Design review of a minibinder against bacterial regulatory protein RecX

Target sequence: MTAPRAYDLTQMLQKTEAFCAYQERCSHEVVEKLKRLGAQDGEVIQILQALYDSRFLDDARFAHAYAVGKLRIKNWGVNKIKEGLQMKRIAPDLIQAALHQMYDEENYFGVLQQIAERKWRELAKEKDPWTRKQKLYRFLASRGFKYDEFSDLKFES

Starting binder sequence: MTEEELKELYIADLRELLRRQQRRRAAGEDDDDDGDGISEATWDAFEAIWIEASKPLPSPEERAAVAAEFRRKRARILEELQEEAEAEAQ

This is the structural model for those sequences.
């Protein structure tokens, strides 16, 4: 006699459908959810296939939503967004497409300009213009922006 | 719990997420938090509501269409809350 399982295949499908319906999810997140529910390898494959076939799950759609969300809400630059998508194990070509689409469709450089101007004003107590600029650059790099994206920005006091 | 009560829990969680992001940015701190900011209570309520609401939908494609609607509504709520937070910060 085998021990009863916590969830059968139907229950695991219901729970993962809810997981995907709640917000965009990627394949890696769904696999981790299924492992926590006790799914065996064959069940993971079967449920992933069902979620993809029905369009509950779509890594390309996830990558786009992720990039847009991180830019708009957290004001992350492209390097930080790319690292996040890599941590989610999104395929490199899907990452590239999502970042390209973000640059094309979102106000990426407007976000960069706005946060750079705000930080510049916050640094007004730094009287040495060179030091103030280096502090700004360190901040923007830490947000994931590239040097060639912000090195030519101009500011007024 | 009703759908409206779930929306209120969800909105409260998202407002707190946005306020935390704004405080970190104002302090000059890098925000490495990749979490969605949604409490376990809001998640549990949504899962239960979803399972009940999806029972009468016969196909996974019909359920997925409803799910896509839900994700669009979430995106609109996030956009509205972000606009409110930016207006209040001025």
């Amino acid at each position: 006699m085998t021990a009863p399982r916590a969830y059968d295949l139907t229950q695991m499908l219901q729970k993962t459908e809810a997981f995907c319906a709640y917000q965009e999810r990627c394949s890696h997140e769904v696999v981790e959810k299924l492992k926590r529910l006790g799914a065996q390898d064959g069940e993971v494959i079967q449920i992933l296939q069902a979620l993809y076939d029905s369009r509950f799950l779509d890594d390309a759609r996830f990558a786009h939503a992720y990039a847009v969300g991180k830019l708009r809400i957290k004001n992350w630059g492209v390097n930080k967004i790319k690292e996040g998508l890599q941590m989610k194990r999104i395929a490199p070509d899907l990452i590239q497409a999502a970042l390209h689409q973000m640059y094309d469709e979102e106000n990426y450089f407007g976000v960069l300009q706005q946060i750079a101007e705000r930080k510049w004003r916050e640094l007004a107590k730094e009287k040495d213009p060179w030091t103030r600029k280096q502090k700004l650059y360190r901040f923007l790099a830490s947000r994931g922006f590239k040097y060639d994206e912000f090195s030519d920005l101009k500011f007024e006091s | 719990m009703t759908e409206e009560e779930l929306k209120e829990l969800y909105i409260a969680d998202l407002r707190e997420l946005l306020r935390r992001q704004q405080r970190r940015r104002a302090a000059g701190e890098d925000d490495d938090d990749d979490g969605d900011g949604i409490s376990e209570a809001t998640w549990d309520a949504f899962e239960a509501i979803w399972i009940e609401a999806s029972k009468p939908l016969p196909s996974p494609e019909e359920r997925a269409a409803v799910a896509a609607e839900f994700r669009r509504k979430r995106a609109r709520i996030l956009e509205e809350l972000q606009e409110e937070a930016e207006a209040e910060a001025q």

All structures and outcomes here came from computational prediction, and none was confirmed by experiment.

After I38D and W43I, the binder was predicted to hold the target far more loosely than the starting design did. Its loop residue Ile38 had packed against target Tyr22, and Trp43 in its second helix had covered target Ala18, Phe19 and Tyr22. The binder shifted pose, with Asp38 only grazing target Glu83 and Ile43 finding no stable partner. Adding charge and removing a large ring probably left that hydrophobic patch poorly matched.

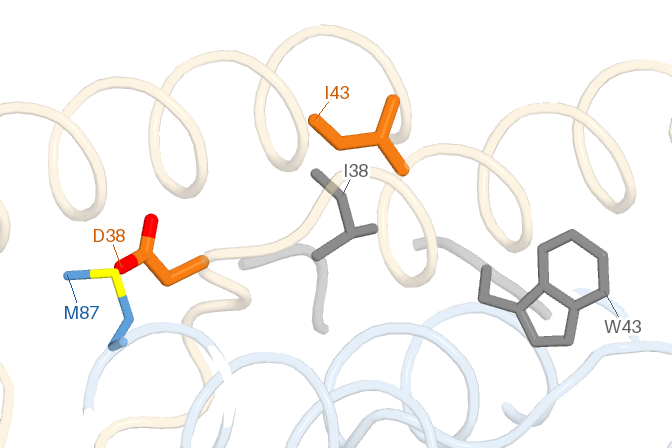
W43I and I38D near target Met87, with the old binder laid onto the new pose, old side chains in gray, new ones in orange and target residues in blue. Here and below, any dashes link polar atoms that lie close in one sampled model; only those that persist from model to model count as bonds in the text.

The next variant carried Q21S and R63H, and its predicted affinity worsened sharply. Gln21 in the binder's first helix had rested against target Lys74, while Arg63 in the third had formed a salt bridge with target Glu17 and packed on Phe56. Histidine is shorter than arginine and mostly neutral, so it may have failed to replace that bridge, but the variant could not be placed reliably enough to tell.

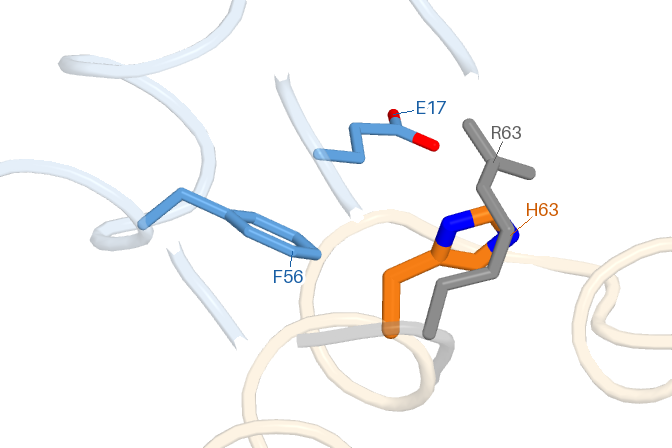
R63H with target Glu17 and Phe56.

Under L17F and D36P, predicted binding was better, and this variant became the current lead. Binder Leu17 had made no lasting contact, whereas the larger Phe17 reached target Lys74, whose long aliphatic stem can support a ring. Pro36 gave up the contact of Asp36 with target Gln23 but may have stiffened the loop. Binder Asp31 gained a salt bridge to target Arg143 and binder Arg74 a hydrogen bond to target Tyr22, although some first-helix contacts went. Neither replacement was tested alone.

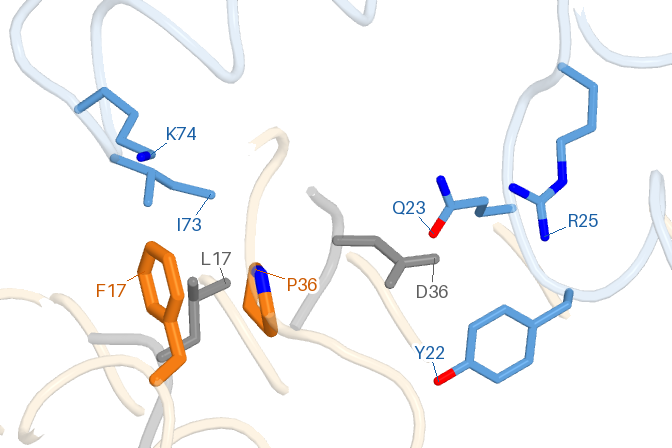
D36P and L17F with target Tyr22, Gln23, Arg25, Ile73 and Lys74.

D30E with R63M likely made a far looser binder than the current lead. Binder position 30, in the loop, had no steady contact before or after. Met63 still packed on target Phe56 but could not form the salt bridge to Glu17, which suggested that packing alone was insufficient there. The loop's backbone hydrogen bonds to target Lys74 also rearranged.

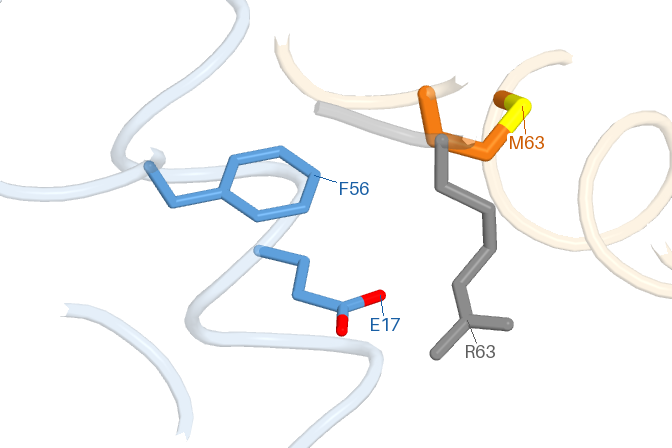
R63M with target Glu17 and Phe56.

Versus the current lead, I38V with A89V was predicted to bind better, and both replacements were carried forward. Binder Val38 kept the packing on target Tyr22 with a smaller, still hydrophobic side chain, while position 89 near the binder's end remained without a contact. Binder Asp34 took over a backbone hydrogen bond to target Lys74 from Asp31, and Trp50 gained packing on target Glu17. These modest shifts did not clearly explain the gain.

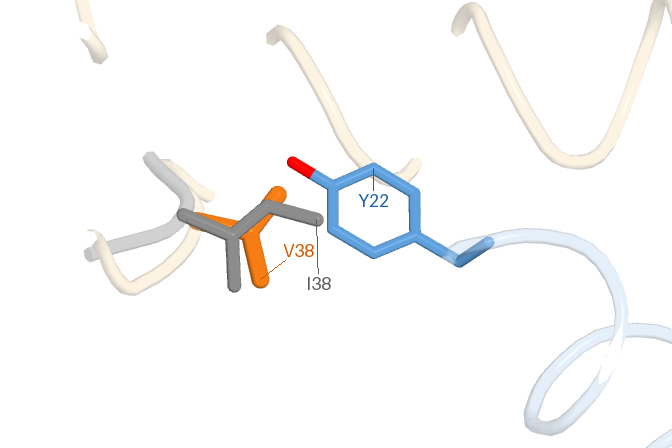
I38V with target Tyr22.

After F46Y and W50F, the modelled hold on the target was looser than the current lead's. In the binder's second helix, Phe46 had packed on target Ala18, Ala21 and Tyr22. Tyr46 added hydrogen bonds to the target backbone but lost Ala21. The smaller Phe50 kept target Glu17, Ala18 and Ala21 but no longer reached Phe56, as Trp50 had. The new polar contacts apparently did not repay the lost hydrophobic coverage.

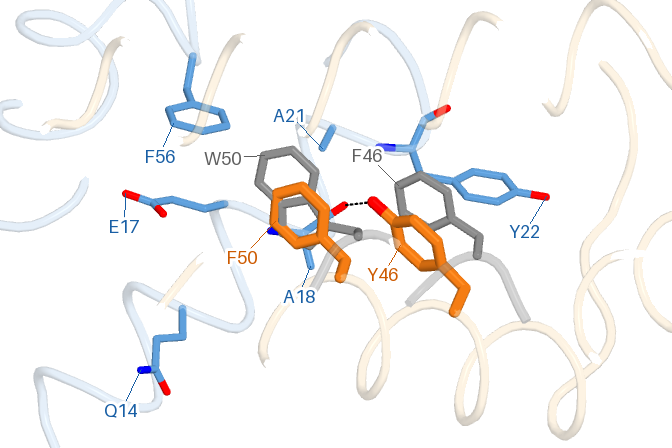
W50F and F46Y with target Gln14, Glu17, Ala18, Ala21, Tyr22 and Phe56.

R63Y and R74M came next, and computed affinity fell steeply. The pair removed the salt bridge from binder Arg63 to target Glu17 and the hydrogen bond from binder Arg74 to target Tyr22. Both polar anchors of the third helix may have mattered, but no dependable pose emerged to show what the new side chains did.

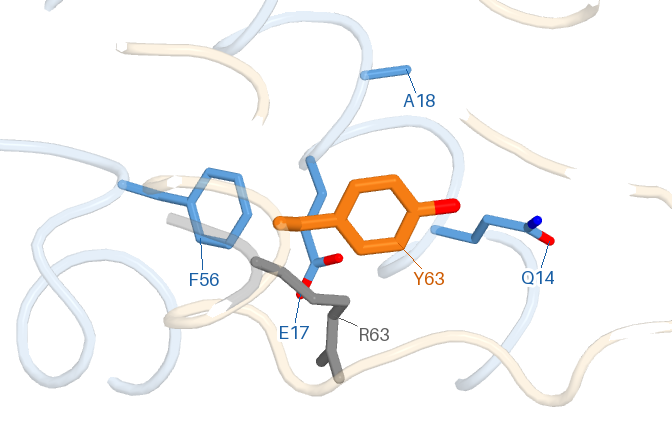
R63Y with target Gln14, Glu17, Ala18 and Phe56, the variant laid onto the earlier design's pose.

Under Y10W and A67M, predicted binding was worse. Trp10 in the binder's first helix kept the packing on target Tyr22 and added a hydrogen bond to it. Met67 in the third touched target Ala21 and Phe56, just as Ala67 had. The extra bulk may have nudged the helices, since binder Phe17 lost target Ile73 and the loop's salt bridges changed.

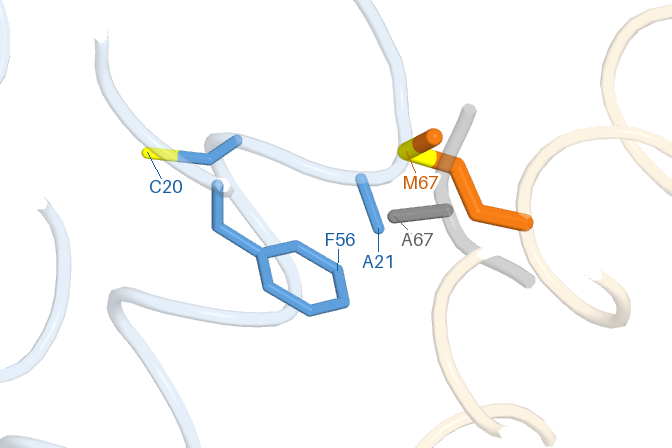
A67M with target Cys20, Ala21 and Phe56.

Q21E with F70Y likely left the binder neither tighter nor looser, so the current lead stood. Binder Glu21 turned a marginal contact with target Lys74 into packing and a salt bridge, but binder Arg24 now lay near that same lysine, and the repulsion may have offset the gain. Binder position 70 only brushed target Ala21 with either ring.

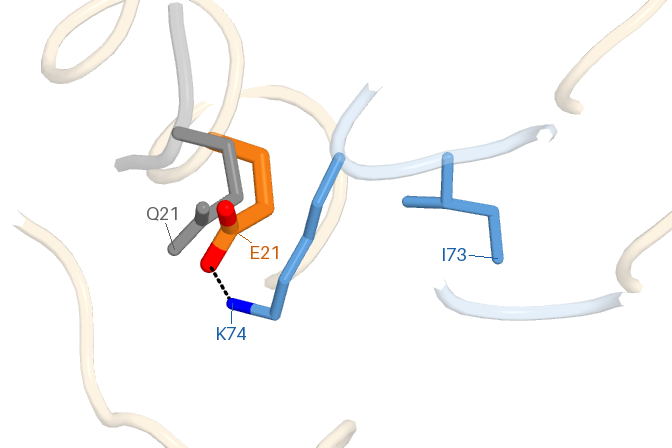
Q21E with target Ile73 and Lys74.

Versus the current lead, D32S with R74E was predicted to bind far worse. Ser32 in the binder's loop made a backbone hydrogen bond to target Lys74, which Asp32 had only skimmed. Binder Glu74, however, lost both the hydrogen bond and the packing on target Tyr22, and the salt bridge from binder Glu79 to target Arg72 disappeared. The charge reversal plausibly unsettled this stretch of the third helix.

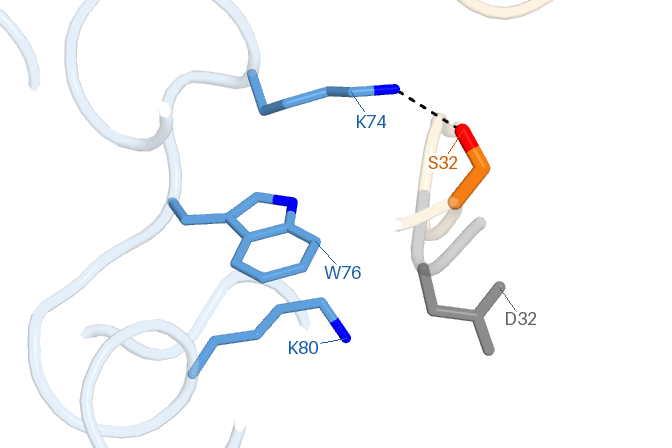
D32S with target Lys74, Trp76 and Lys80.

After R74F and Q82E, the binder was expected to hold on far more loosely than the current lead. Binder Phe74 still packed on target Tyr22 but could not hydrogen bond to it, while Glu82 farther along the helix settled against target Ile73. Binder Asp34 also lost its backbone bond to target Lys74. A ring seemed a poor substitute for arginine's reach and hydrogen bonding.

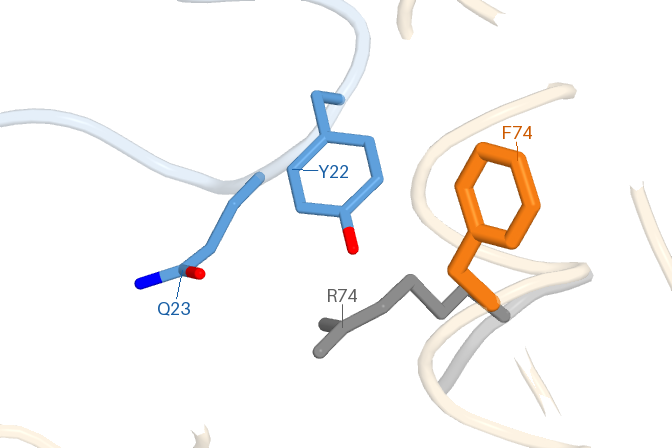
R74F with target Tyr22 and Gln23.

With F46Y and W50Y, predicted affinity dropped heavily. The binder adopted another pose, in which Tyr46 hardly met target Tyr22 and Tyr50 had no stable contact. This variant differed from the earlier F46Y and W50F variant only by a hydroxyl at binder position 50, suggesting that the site between target Ala18, Ala21 and Phe56 tolerated that polar group poorly, at least alongside Tyr46.

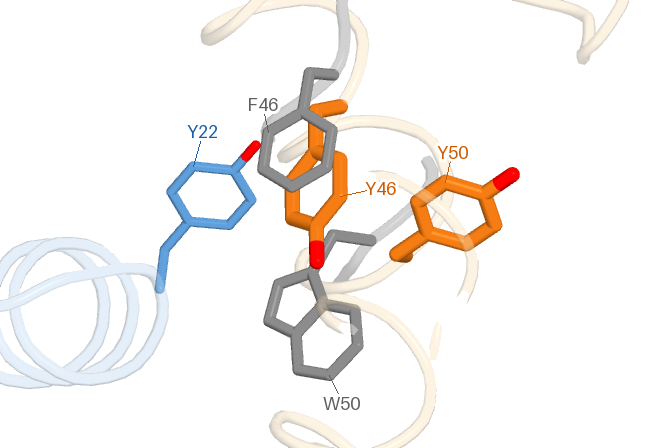
W50Y and F46Y with target Tyr22, the old binder laid onto the new pose.

Under E47F and R71K, computed binding was essentially unaffected, and neither replacement was kept. Binder position 47 traded a salt bridge with target Lys15 for packing on Ala18. Lys71 in the binder's third helix lost arginine's hydrogen bond to the backbone of target Cys20 but kept the salt bridge with Glu24. Retaining that positive charge may have been enough, though opposing effects could also have cancelled.

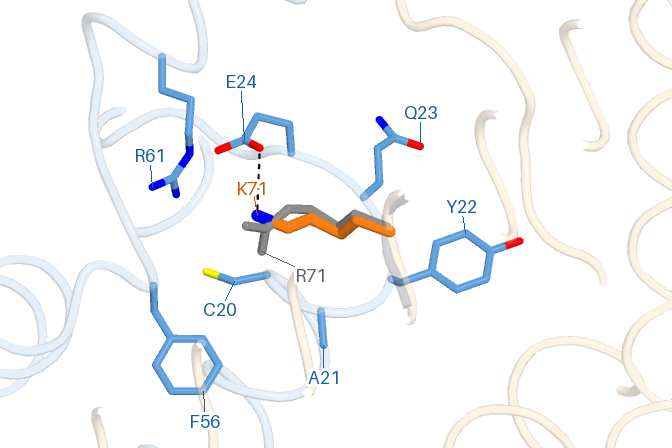
R71K with target Cys20, Ala21, Tyr22, Gln23, Glu24, Phe56 and Arg61.

Q21Y with F70W likely made a looser binder than the current lead. Binder Tyr21 packed on target Lys74 and hydrogen bonded to its backbone, while the bulkier Trp70 still only grazed target Ala21. Binder Trp50 lost its packing on target Glu17, but the contacts offered no clear explanation for the decline.

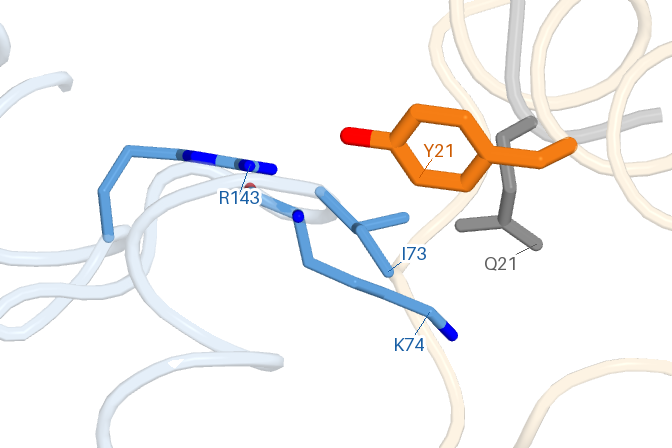
Q21Y with target Ile73, Lys74 and Arg143.

Versus the current lead, L18A with F46L bound worse in the prediction. Binder Ala18 lost the faint contact of Leu18 with target Ile73, and neighbouring Phe17 came away from that residue too. Binder Leu46 kept target Tyr22 but no longer covered target Ala18 and Ala21. Those alanines leave a shallow surface that a flat ring probably filled better.

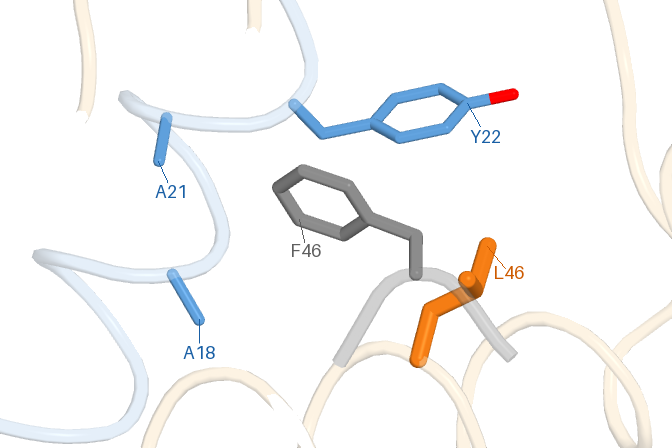
F46L with target Ala18, Ala21 and Tyr22.

After L18R and R74Y, the predicted grip was looser than the current lead's. Neither new side chain made a steady contact, so binder position 74 lost its hold on target Tyr22. Binder Phe17 also left target Ile73, and binder Glu79 lost its bridge to target Arg72. Although tyrosine can donate a hydrogen bond, its rigid ring apparently could not follow arginine's path.

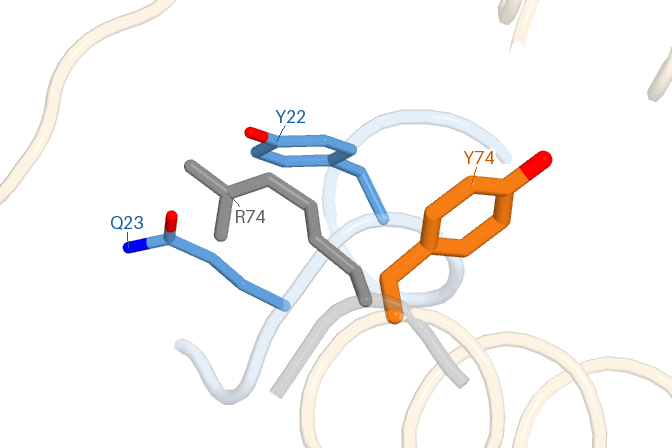
R74Y with target Tyr22 and Gln23.

The best design overall carried L17F, D36P, I38V and A89V. It had a confidently modelled interface and was predicted to bind far better than the starting design.

Final binder sequence: MTEEELKELYIADLREFLRRQQRRRAAGEDDDDDGPGVSEATWDAFEAIWIEASKPLPSPEERAAVAAEFRRKRARILEELQEEAEAEVQ

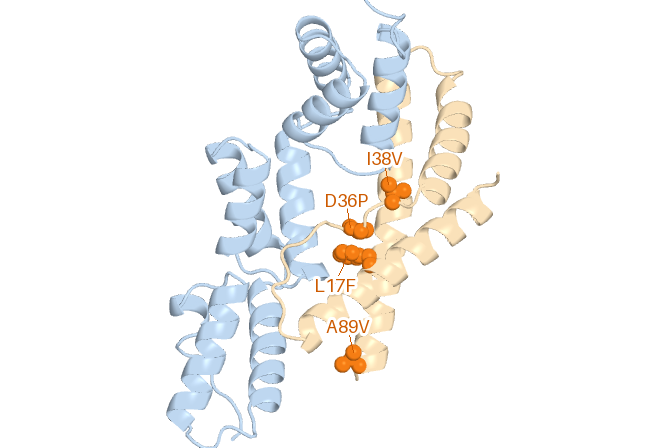
The whole final complex, with the target in pale blue, the binder in pale orange and the side chains that differ from the start as orange spheres.

The predictions favored hydrophobic coverage of target Ala18, Ala21, Tyr22 and Phe56, supplied by binder Trp43, Phe46 and Trp50, with Tyr10 and Val38 beside Tyr22 and small Ala67 against Ala21 and Phe56. They also favored binder Arg63 facing target Glu17 and binder Arg74 hydrogen bonding to target Tyr22, since every variant that replaced either fared worse. Binder Phe17 against target Ile73 and Lys74, and Pro36 in the loop, arrived together in an improved design. Binder position 71 accepted either arginine or lysine opposite target Glu24, and positions 21, 47 and 70 allowed some change without gain. Because replacements came in pairs, these individual preferences remained inferences. On that basis, the changes to avoid were smaller or more polar side chains at binder positions 43, 46 and 50, a charge at 38, loss of either key arginine, and extra bulk that reached no new target surface.